# Fitting a minibinder to a TetR-type helix-turn-helix protein

This site poses a mixed chemical problem. Aromatic rings, which generally favor burial, lie beside charged side chains and backbone groups that need partners when water is displaced. The target is an HTH tetR-type domain-containing protein from Alphaproteobacteria, possibly just one domain of it. The structures and binding effects here are all computed, not observed.

Target sequence: MTSVPLSANDWLDQGLKTLTQSGYTALKAEPLAKAMGVSRGSFYWHFADVGAFHTALLKRWRELSTEQIIANLEQSRNREAPLNVLLRDAFSSRLPVEVAVRSWATVDPAARAAVQAIDKRRLSYIESLLTAAGCPPEAARARAQILYWAFLGFTLSDKPLPKQRRSEFLDELMRIANAPA

Starting binder, 93 residues: MPKKLNLPFQDKSEEEIKMIWKGLKRYFSVAEKREKREEYNPKAGKEEMDEEEYKGQKFLAEKLAEKLGISVEELKKLSDEEFMELMEKARKQ

This is the structural model for those sequences.
């Protein structure tokens, strides 16, 4: 048992875990509080209601799945091109939280709006990396879309690629991403 | 073993404290409506707050009052300004 106070982010991180494991219908104060070993009152100390929690959870997902990754990539001194680093990371393992949030988005307008906003943000970033690498604007936009569809197909498919075949896939993905326009 | 409830006042912005207070005021309103209904009505107050939220807000009200050194009835009677002043004092500790 820890004496460290729970933060709003502790609740949100548990929320993403619960979403991944049990789905969006479990995103309520009682199941979350039980999973964390604390009272329901602690939830309302951080969130006015379940709706406010859902809004904050989607924002937390954006931060963890996209904004932190971009920030880390931008401050990295990796010798490899940023696009290649991004692609290797994105295709290194499936992200069950991605599946869970997109499932939630099929029935929840706020979740759908958050997914649409993240898609736009991620596409814009991939396009910018392609442009910085010398890809002409129209080709960069189209190529970013193709790469992003590949990521979604990888992440959302029912069965992930075996690890051995990931190397083959990644090699071809890198060739496509870096091909002359 | 009692469930952990920690109220780290220093972590809260003025806007966050206002939102907590809004939730508590809603709870106090629902609780009053339930107390005024001598005839049992299982939907009394439920349209404004479900049972899970009601129990959570009730527990929060009780623990917050305890930490502020007042009763729940005293907490319920505070004006918005009085609550914000009391919370500001608690944040300095």
């Amino acid at each position: 048992m820890t004496s460290v106070p729970l933060s709003a982010n502790d609740w949100l991180d548990q929320g993403l875990k619960t979403l991944t494991q049990s789905g969006y219908t479990a995103l309520k104060a009682e199941p979350l509080a039980k999973a964390m070993g604390v009272s329901r009152g602690s939830f309302y100390w951080h969130f006015a209601d379940v709706g406010a929690f859902h809004t904050a959870l989607l924002k937390r997902w954006r931060e963890l799945s996209t904004e932190q990754i971009i920030a880390n990539l931008e401050q990295s001194r990796n010798r490899e091109a940023p696009l290649n680093v991004l692609l290797r990371d994105a295709f290194s393992s499936r992200l069950p939280v991605e599946v869970a949030v997109r499932s939630w988005a099929t029935v929840d307008p706020a979740a759908r709006a958050a997914v649409q906003a993240i898609d736009k943000r991620r596409l814009s970033y991939i396009e910018s990396l392609l442009t910085a690498a010398g890809c002409p604007p129209e080709a960069a936009r189209a190529r970013a879309q193709i790469l992003y569809w590949a990521f979604l197909g990888f992440t959302l498919s029912d069965k992930p690629l075996p690890k051995q075949r990931r190397s083959e896939f990644l090699d071809e993905l890198m060739r496509i991403a870096n091909a002359p326009a | 073993m009692p469930k952990k409830l920690n109220l780290p006042f220093q972590d809260k912005s003025e806007e966050e404290i206002k939102m907590i207070w809004k939730g508590l005021k809603r709870y106090f309103s629902v609780a009053e409506k339930r107390e005024k209904r001598e005839e049992y009505n299982p939907k009394a107050g439920k349209e404004e707050m479900d049972e899970e939220e009601y129990k959570g807000q009730k527990f929060l009200a009780e623990k917050l009052a305890e930490k502020l050194g007042i009763s729940v009835e005293e907490l319920k009677k505070l004006s918005d300004e009085e609550f914000m002043e009391l919370m500001e004092k608690a944040r300095k500790q």

Each variant is made from the running best and compared with it. Replacements are always in the binder.

## 1. Leu7Asp

If the binder takes on Leu7Asp, its engagement with the target is predicted to be severely impaired. This loop leucine rests against target Trp45, and with aspartate no reliable pose emerges. A short, charged side chain is presumably a poor cover for an indole ring.

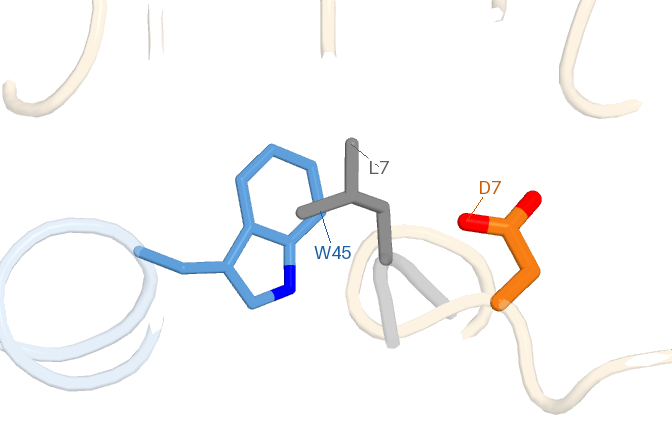
Leu7Asp overlaid on the earlier pose by target Trp45, with the old side chain gray, the new orange and target residues blue. Dashes in these pictures mark polar contacts in a single prediction; the discussion ignores those that don't recur across predictions.

## 2. Lys12Phe

As a result of Lys12Phe, much predicted affinity is lost. The loop lysine lies against target Trp45 and hydrogen-bonds to its backbone and to target His46. Phenylalanine cannot make those bonds, which may be why the model finds no convincing placement.

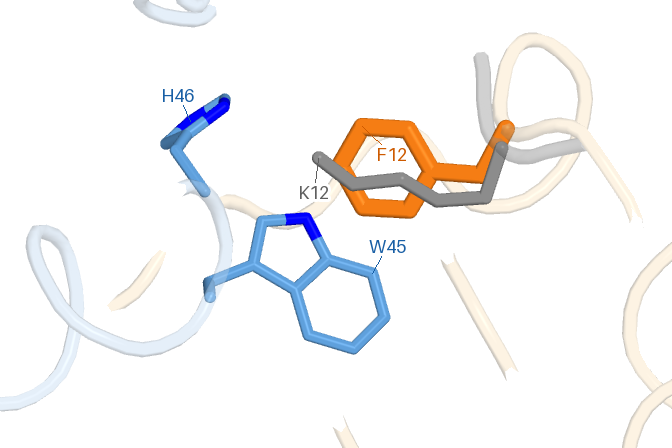
Lys12Phe overlaid on the earlier pose, with target Trp45 and His46.

## 3. Leu5Val, Glu48Ile and Phe59Glu

Together, Leu5Val, Glu48Ile and Phe59Glu improve predicted affinity. In helix 3, Phe59 only leans on target Ser39, whereas Glu59 hydrogen-bonds to it and to the target's Gly41 backbone. Loop residue 5 goes from packing against target Gly41 and Ser42 to grazing Ser39 and Ser42. Residue 48, in helix 2, has no lasting contact either way.

The binder's backbone at Asn6 and Pro8 also gains hydrogen bonds to target Ser42 and Trp45, respectively. No single replacement can take the credit, and all three carry forward.

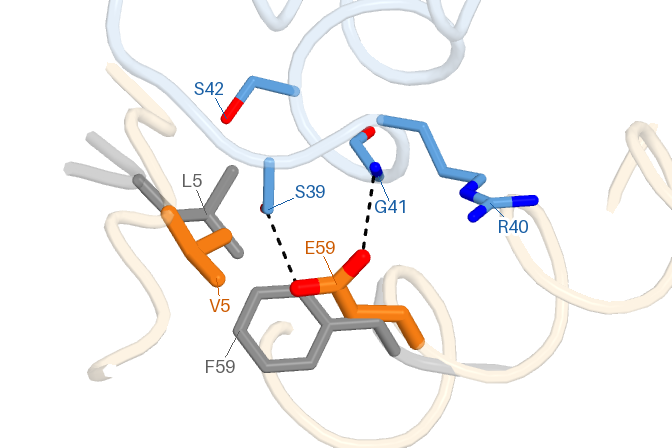
Phe59Glu and Leu5Val near target Ser39, Arg40, Gly41 and Ser42.

## 4. Pro8Val, Phe9Arg and Glu59Thr

With Pro8Val, Phe9Arg and Glu59Thr, engagement will likely be badly impaired. No dependable pose remains. Loop residues Pro8 and Phe9 both cover target Trp45 in the running best, and Glu59 bonds to target Ser39 and Gly41, so the blame cannot be apportioned.

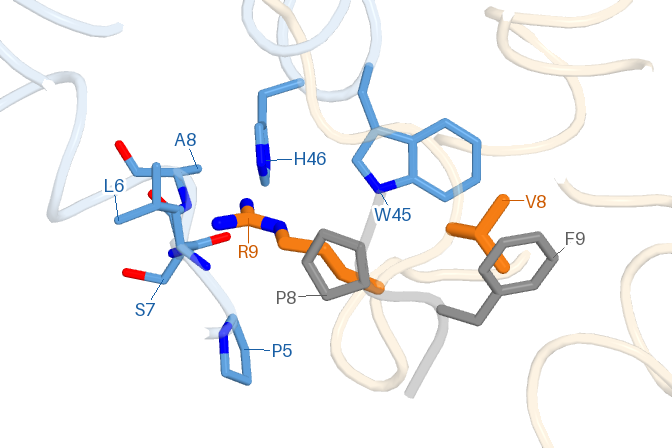
Pro8Val and Phe9Arg overlaid on the earlier pose, near target Pro5, Trp45 and His46.

## 5. Ile20Gln

Ile20Gln costs the binder predicted affinity. The helix 1 isoleucine packs against target Trp45. Glutamine reaches His46 and Phe47 as well and adds backbone-directed hydrogen bonds, while binder Met19 loses target Ala48. The new contacts apparently do not make up for isoleucine's fit.

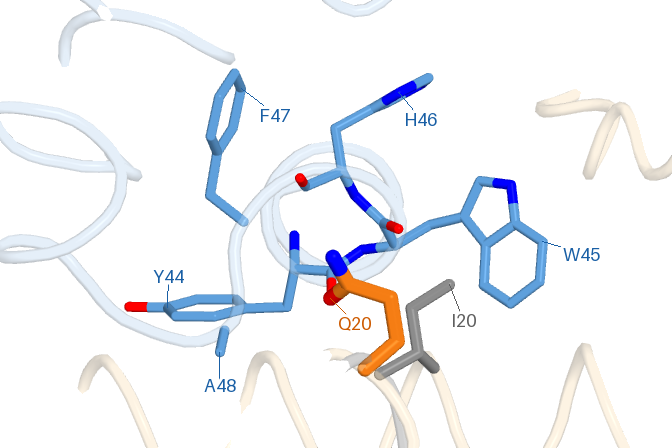
Ile20Gln beside target Trp45, His46 and Phe47.

## 6. Leu60Tyr

Leu60Tyr sharply weakens predicted affinity. Leu60, in helix 3, nestles against target Gly41, Tyr44 and Trp45, and the tyrosine variant cannot be placed with confidence. The larger, rigid ring probably overfills that space.

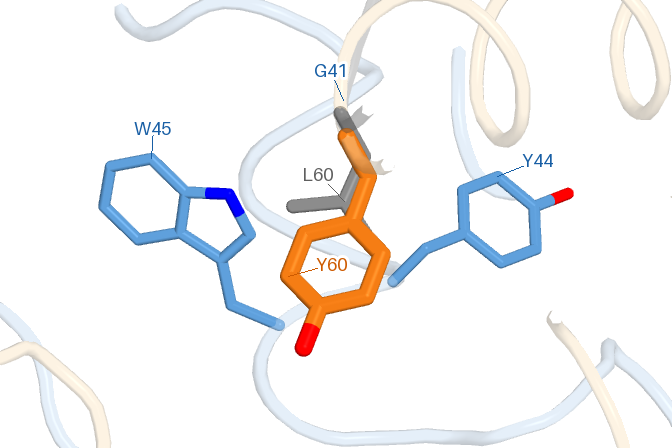
Leu60Tyr with target Gly41, Tyr44 and Trp45.

## 7. Lys55Glu

If the binder takes on Lys55Glu, engagement will likely be preserved. The helix 3 lysine lies against target Arg40, which glutamate only brushes. Opposite charges look attractive on paper, but no salt bridge forms, and Lys55 stays.

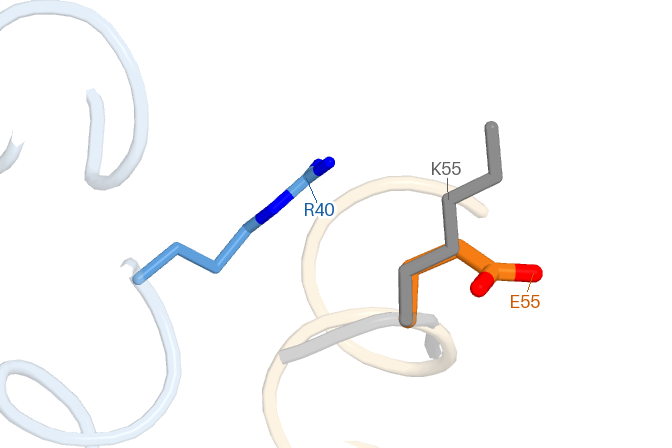
Lys55Glu next to target Arg40.

## 8. Pro8Glu

With Pro8Glu, predicted affinity is essentially neither gained nor lost. Glutamate keeps proline's contact with target Pro5 but gives up the packing and backbone hydrogen bond to Trp45. This background seems to absorb the loss, though the running best keeps proline.

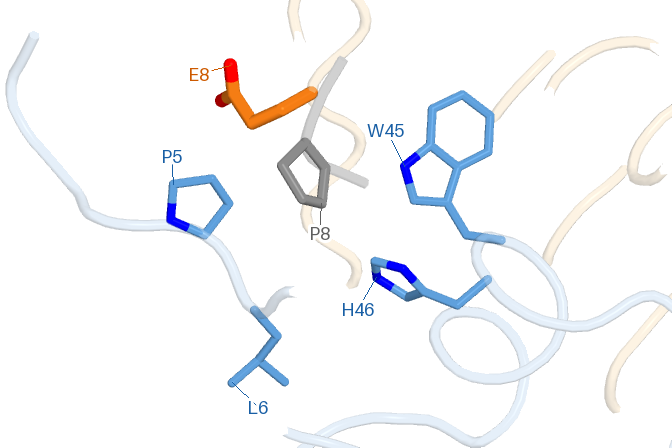
Pro8Glu near target Pro5, Leu6, Trp45 and His46.

## 9. Glu53Gln

Glu53Gln improves predicted affinity. This helix 3 residue still packs against target Tyr44 and now hydrogen-bonds to the target's Ala48 backbone, as binder Gln57 stops doing so. Binder Glu52 also gains a bond to the target's Ala29 backbone. An amide can donate hydrogen bonds, and dropping a negative charge near target Asp49 may help too. Gln53 joins the running best.

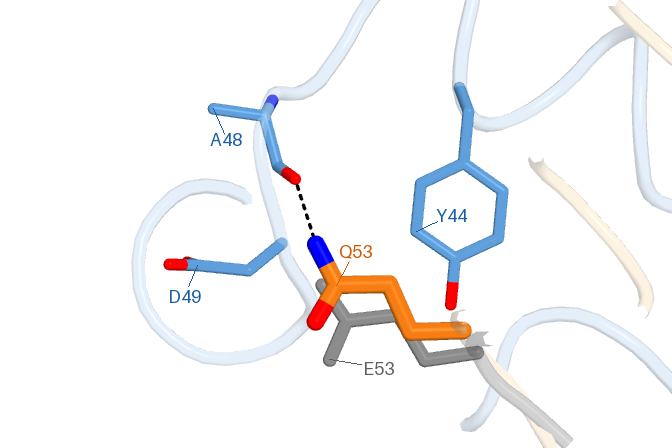
Glu53Gln with target Tyr44, Ala48 and Asp49.

## 10. Glu52Pro

With Glu52Pro, engagement is expected to suffer heavily. Glu52, in helix 3, hydrogen-bonds to the target backbone at Ala29 and Glu30, and proline yields no credible pose. It cannot reproduce those bonds and may also distort the helix.

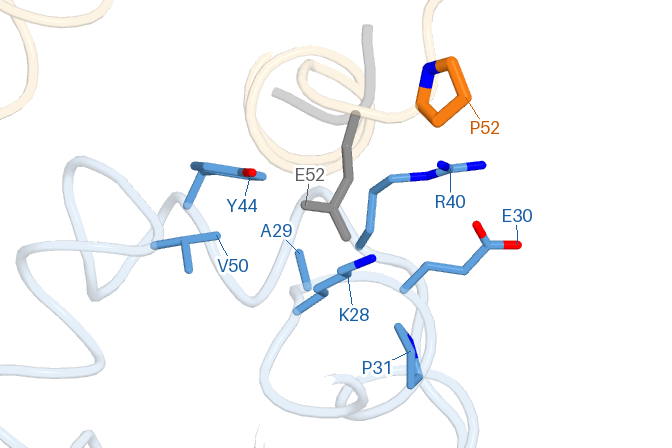
Glu52Pro overlaid on the earlier pose, near target Ala29, Glu30 and Arg40.

## 11. Pro8Glu with Gln53 in place

As a result of Pro8Glu in this background, a great deal of predicted affinity is lost. Residue 8 again keeps target Pro5 and lets go of Trp45, but now binder Asn6 also loses its bonds to the target's Val4 and Leu6 backbone. The loop may be loosening more widely, although the contacts do not show why the background matters so much.

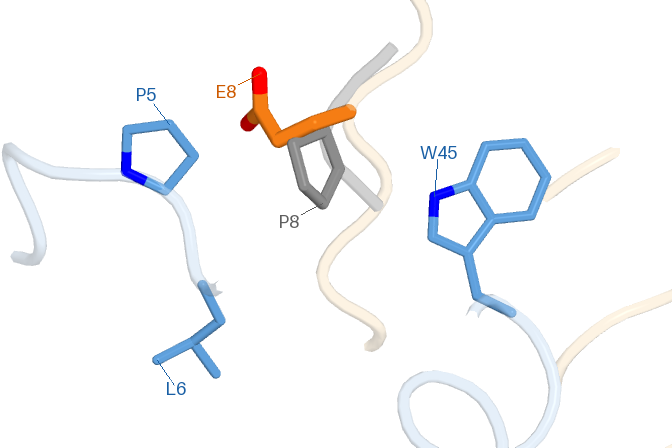
Pro8Glu near target Pro5, Leu6 and Trp45.

## 12. Ile20Leu

Ile20Leu weakens predicted affinity. Leucine still meets target Trp45, yet hydrogen bonds disappear from binder Asn6 to target Val4, Pro8 to Trp45 and Lys12 to His46, despite gains around target Ala48 and Asp49. Since glutamine also falls short here, isoleucine's branched shape may matter more than hydrophobicity alone.

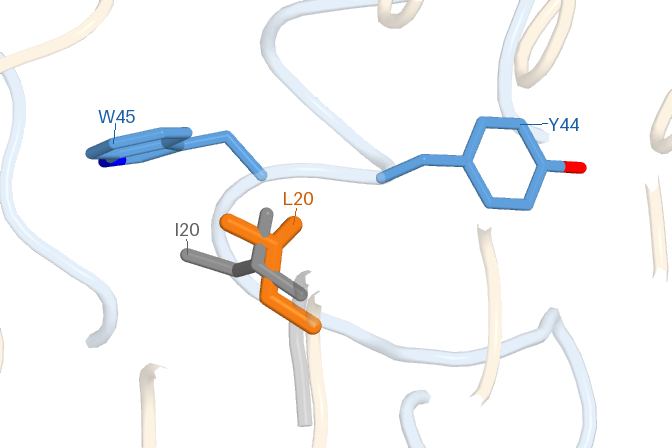
Ile20Leu beside target Tyr44 and Trp45.

## 13. Glu59Ser

If the binder takes on Glu59Ser, engagement will likely be greatly impaired. In the current running best, Glu59 forms a salt bridge with target Arg40 and bonds to the backbone of Arg40 and Gly41. Serine keeps only the Gly41 bond, and the binder's loop loses bonds to target Ser39 and Val4. Glutamate's reach and charge both plausibly count.

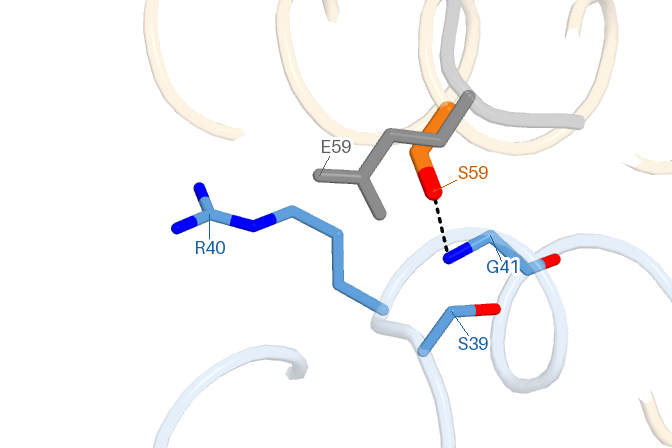
Glu59Ser with target Ser39, Arg40 and Gly41.

## 14. Lys4Gln

Lys4Gln brings no appreciable gain or loss in predicted affinity. The loop lysine bonds to target Ser39 through its backbone, while glutamine just skims target Gly37, Val38, Ser39 and Ser42. That attachment seems dispensable, but Lys4 is retained.

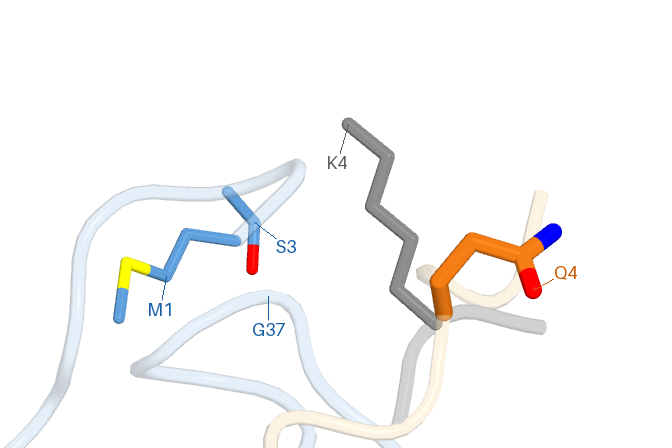
Lys4Gln near target Met1, Ser3 and Gly37.

## 15. Glu52Asn

Glu52Asn markedly weakens predicted affinity. As with proline, no trustworthy pose results. Asparagine can hydrogen-bond, so reaching the target's Ala29 and Glu30 backbone may take glutamate's length or charge. Both replacements are also poorer helix formers.

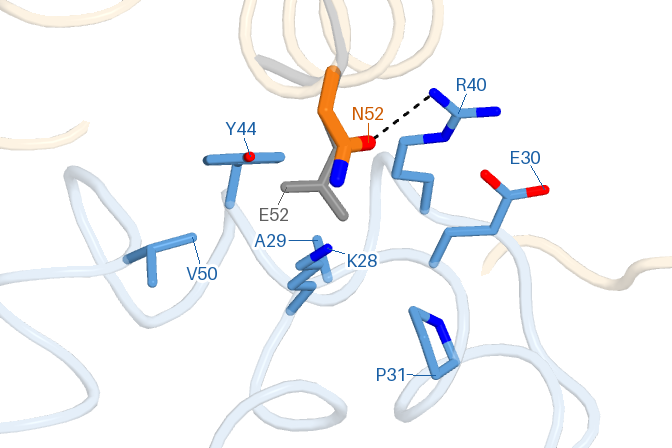
Glu52Asn overlaid on the earlier pose, near target Ala29, Glu30 and Arg40.

## 16. Asn6Lys

With Asn6Lys, engagement will likely be impaired. The loop asparagine bonds to the target's Val4 and Leu6 backbone and, through its own backbone, to Ser42. Lysine merely grazes target Ser3 and Trp45, and binder Pro8 loses its bond to Trp45. A compact amide, both donor and acceptor, seems better suited to exposed backbone.

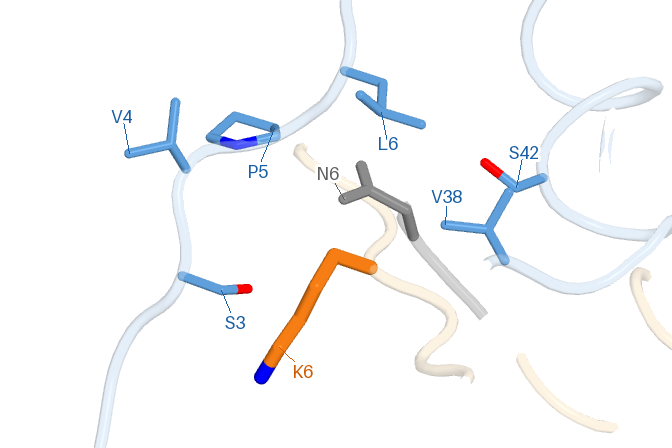
Asn6Lys among target Ser3, Val4, Leu6, Val38 and Ser42.

## 17. Gly23Thr

As a result of Gly23Thr, predicted affinity is gained. The helix 1 glycine has no stable target contact, and threonine only lightly touches target Ala48. The bond to Ala48's backbone passes from binder Gln53 back to Gln57, and Glu59 settles against target Gly41, while Glu52 loses its bond to target Ala29 and Lys55 leaves Arg40. These trades do not clearly explain the gain, though replacing glycine may steady the helix. Thr23 is kept.

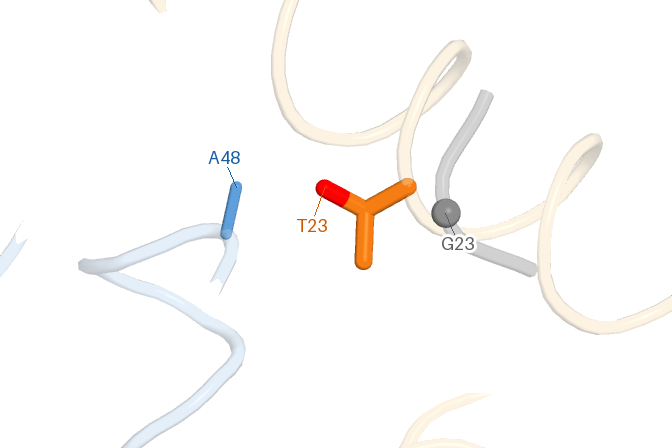
Gly23Thr beside target Ala48.

## What the predictions favor

The best design overall carries Leu5Val, Gly23Thr, Glu48Ile, Glu53Gln and Phe59Glu. It is predicted to bind far better than the start, with a confidently modelled interface.

Final sequence: MPKKVNLPFQDKSEEEIKMIWKTLKRYFSVAEKREKREEYNPKAGKEIMDEEQYKGQKELAEKLAEKLGISVEELKKLSDEEFMELMEKARKQ

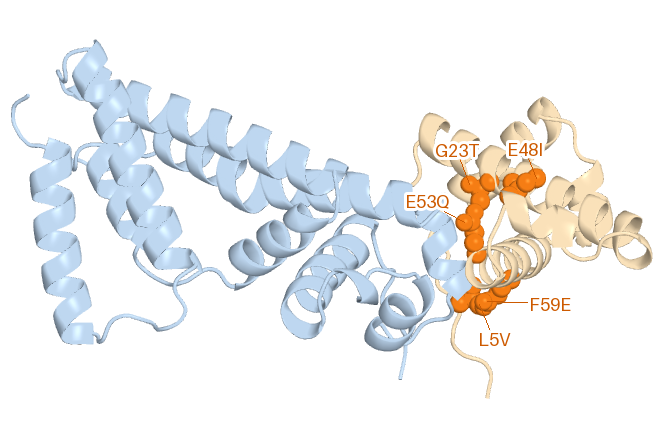
The final complex, target pale blue and binder pale orange, with side chains that differ from the start as orange spheres.

The predictions favor a close-fitting nonpolar cover for target Trp45, supplied by binder Leu7, Phe9, Ile20, Leu60, Leu64 and Met87. Shape appears to count, since leucine falls short at 20 and tyrosine at 60.

Around that core, they favor polar groups matched to the target's backbone and side chains: Asn6 for target Val4 and Leu6, Lys12 for Trp45 and His46, and Glu59 for the stretch from Ser39 to Gly41. Neutral Gln53 and Gln57 suit target Tyr44 and Ala48, and binder Arg26 pairs with target Asp49.

Positions 4 and 55 tolerate the replacements tried, whereas Pro8 is safer kept. So is Glu52, even though it is not among the final model's contacts. Above all, the predictions argue against aspartate at 7, extra bulk at 60, loss of the hydrogen-bond donor at 12, and shorter side chains at 52 or 59.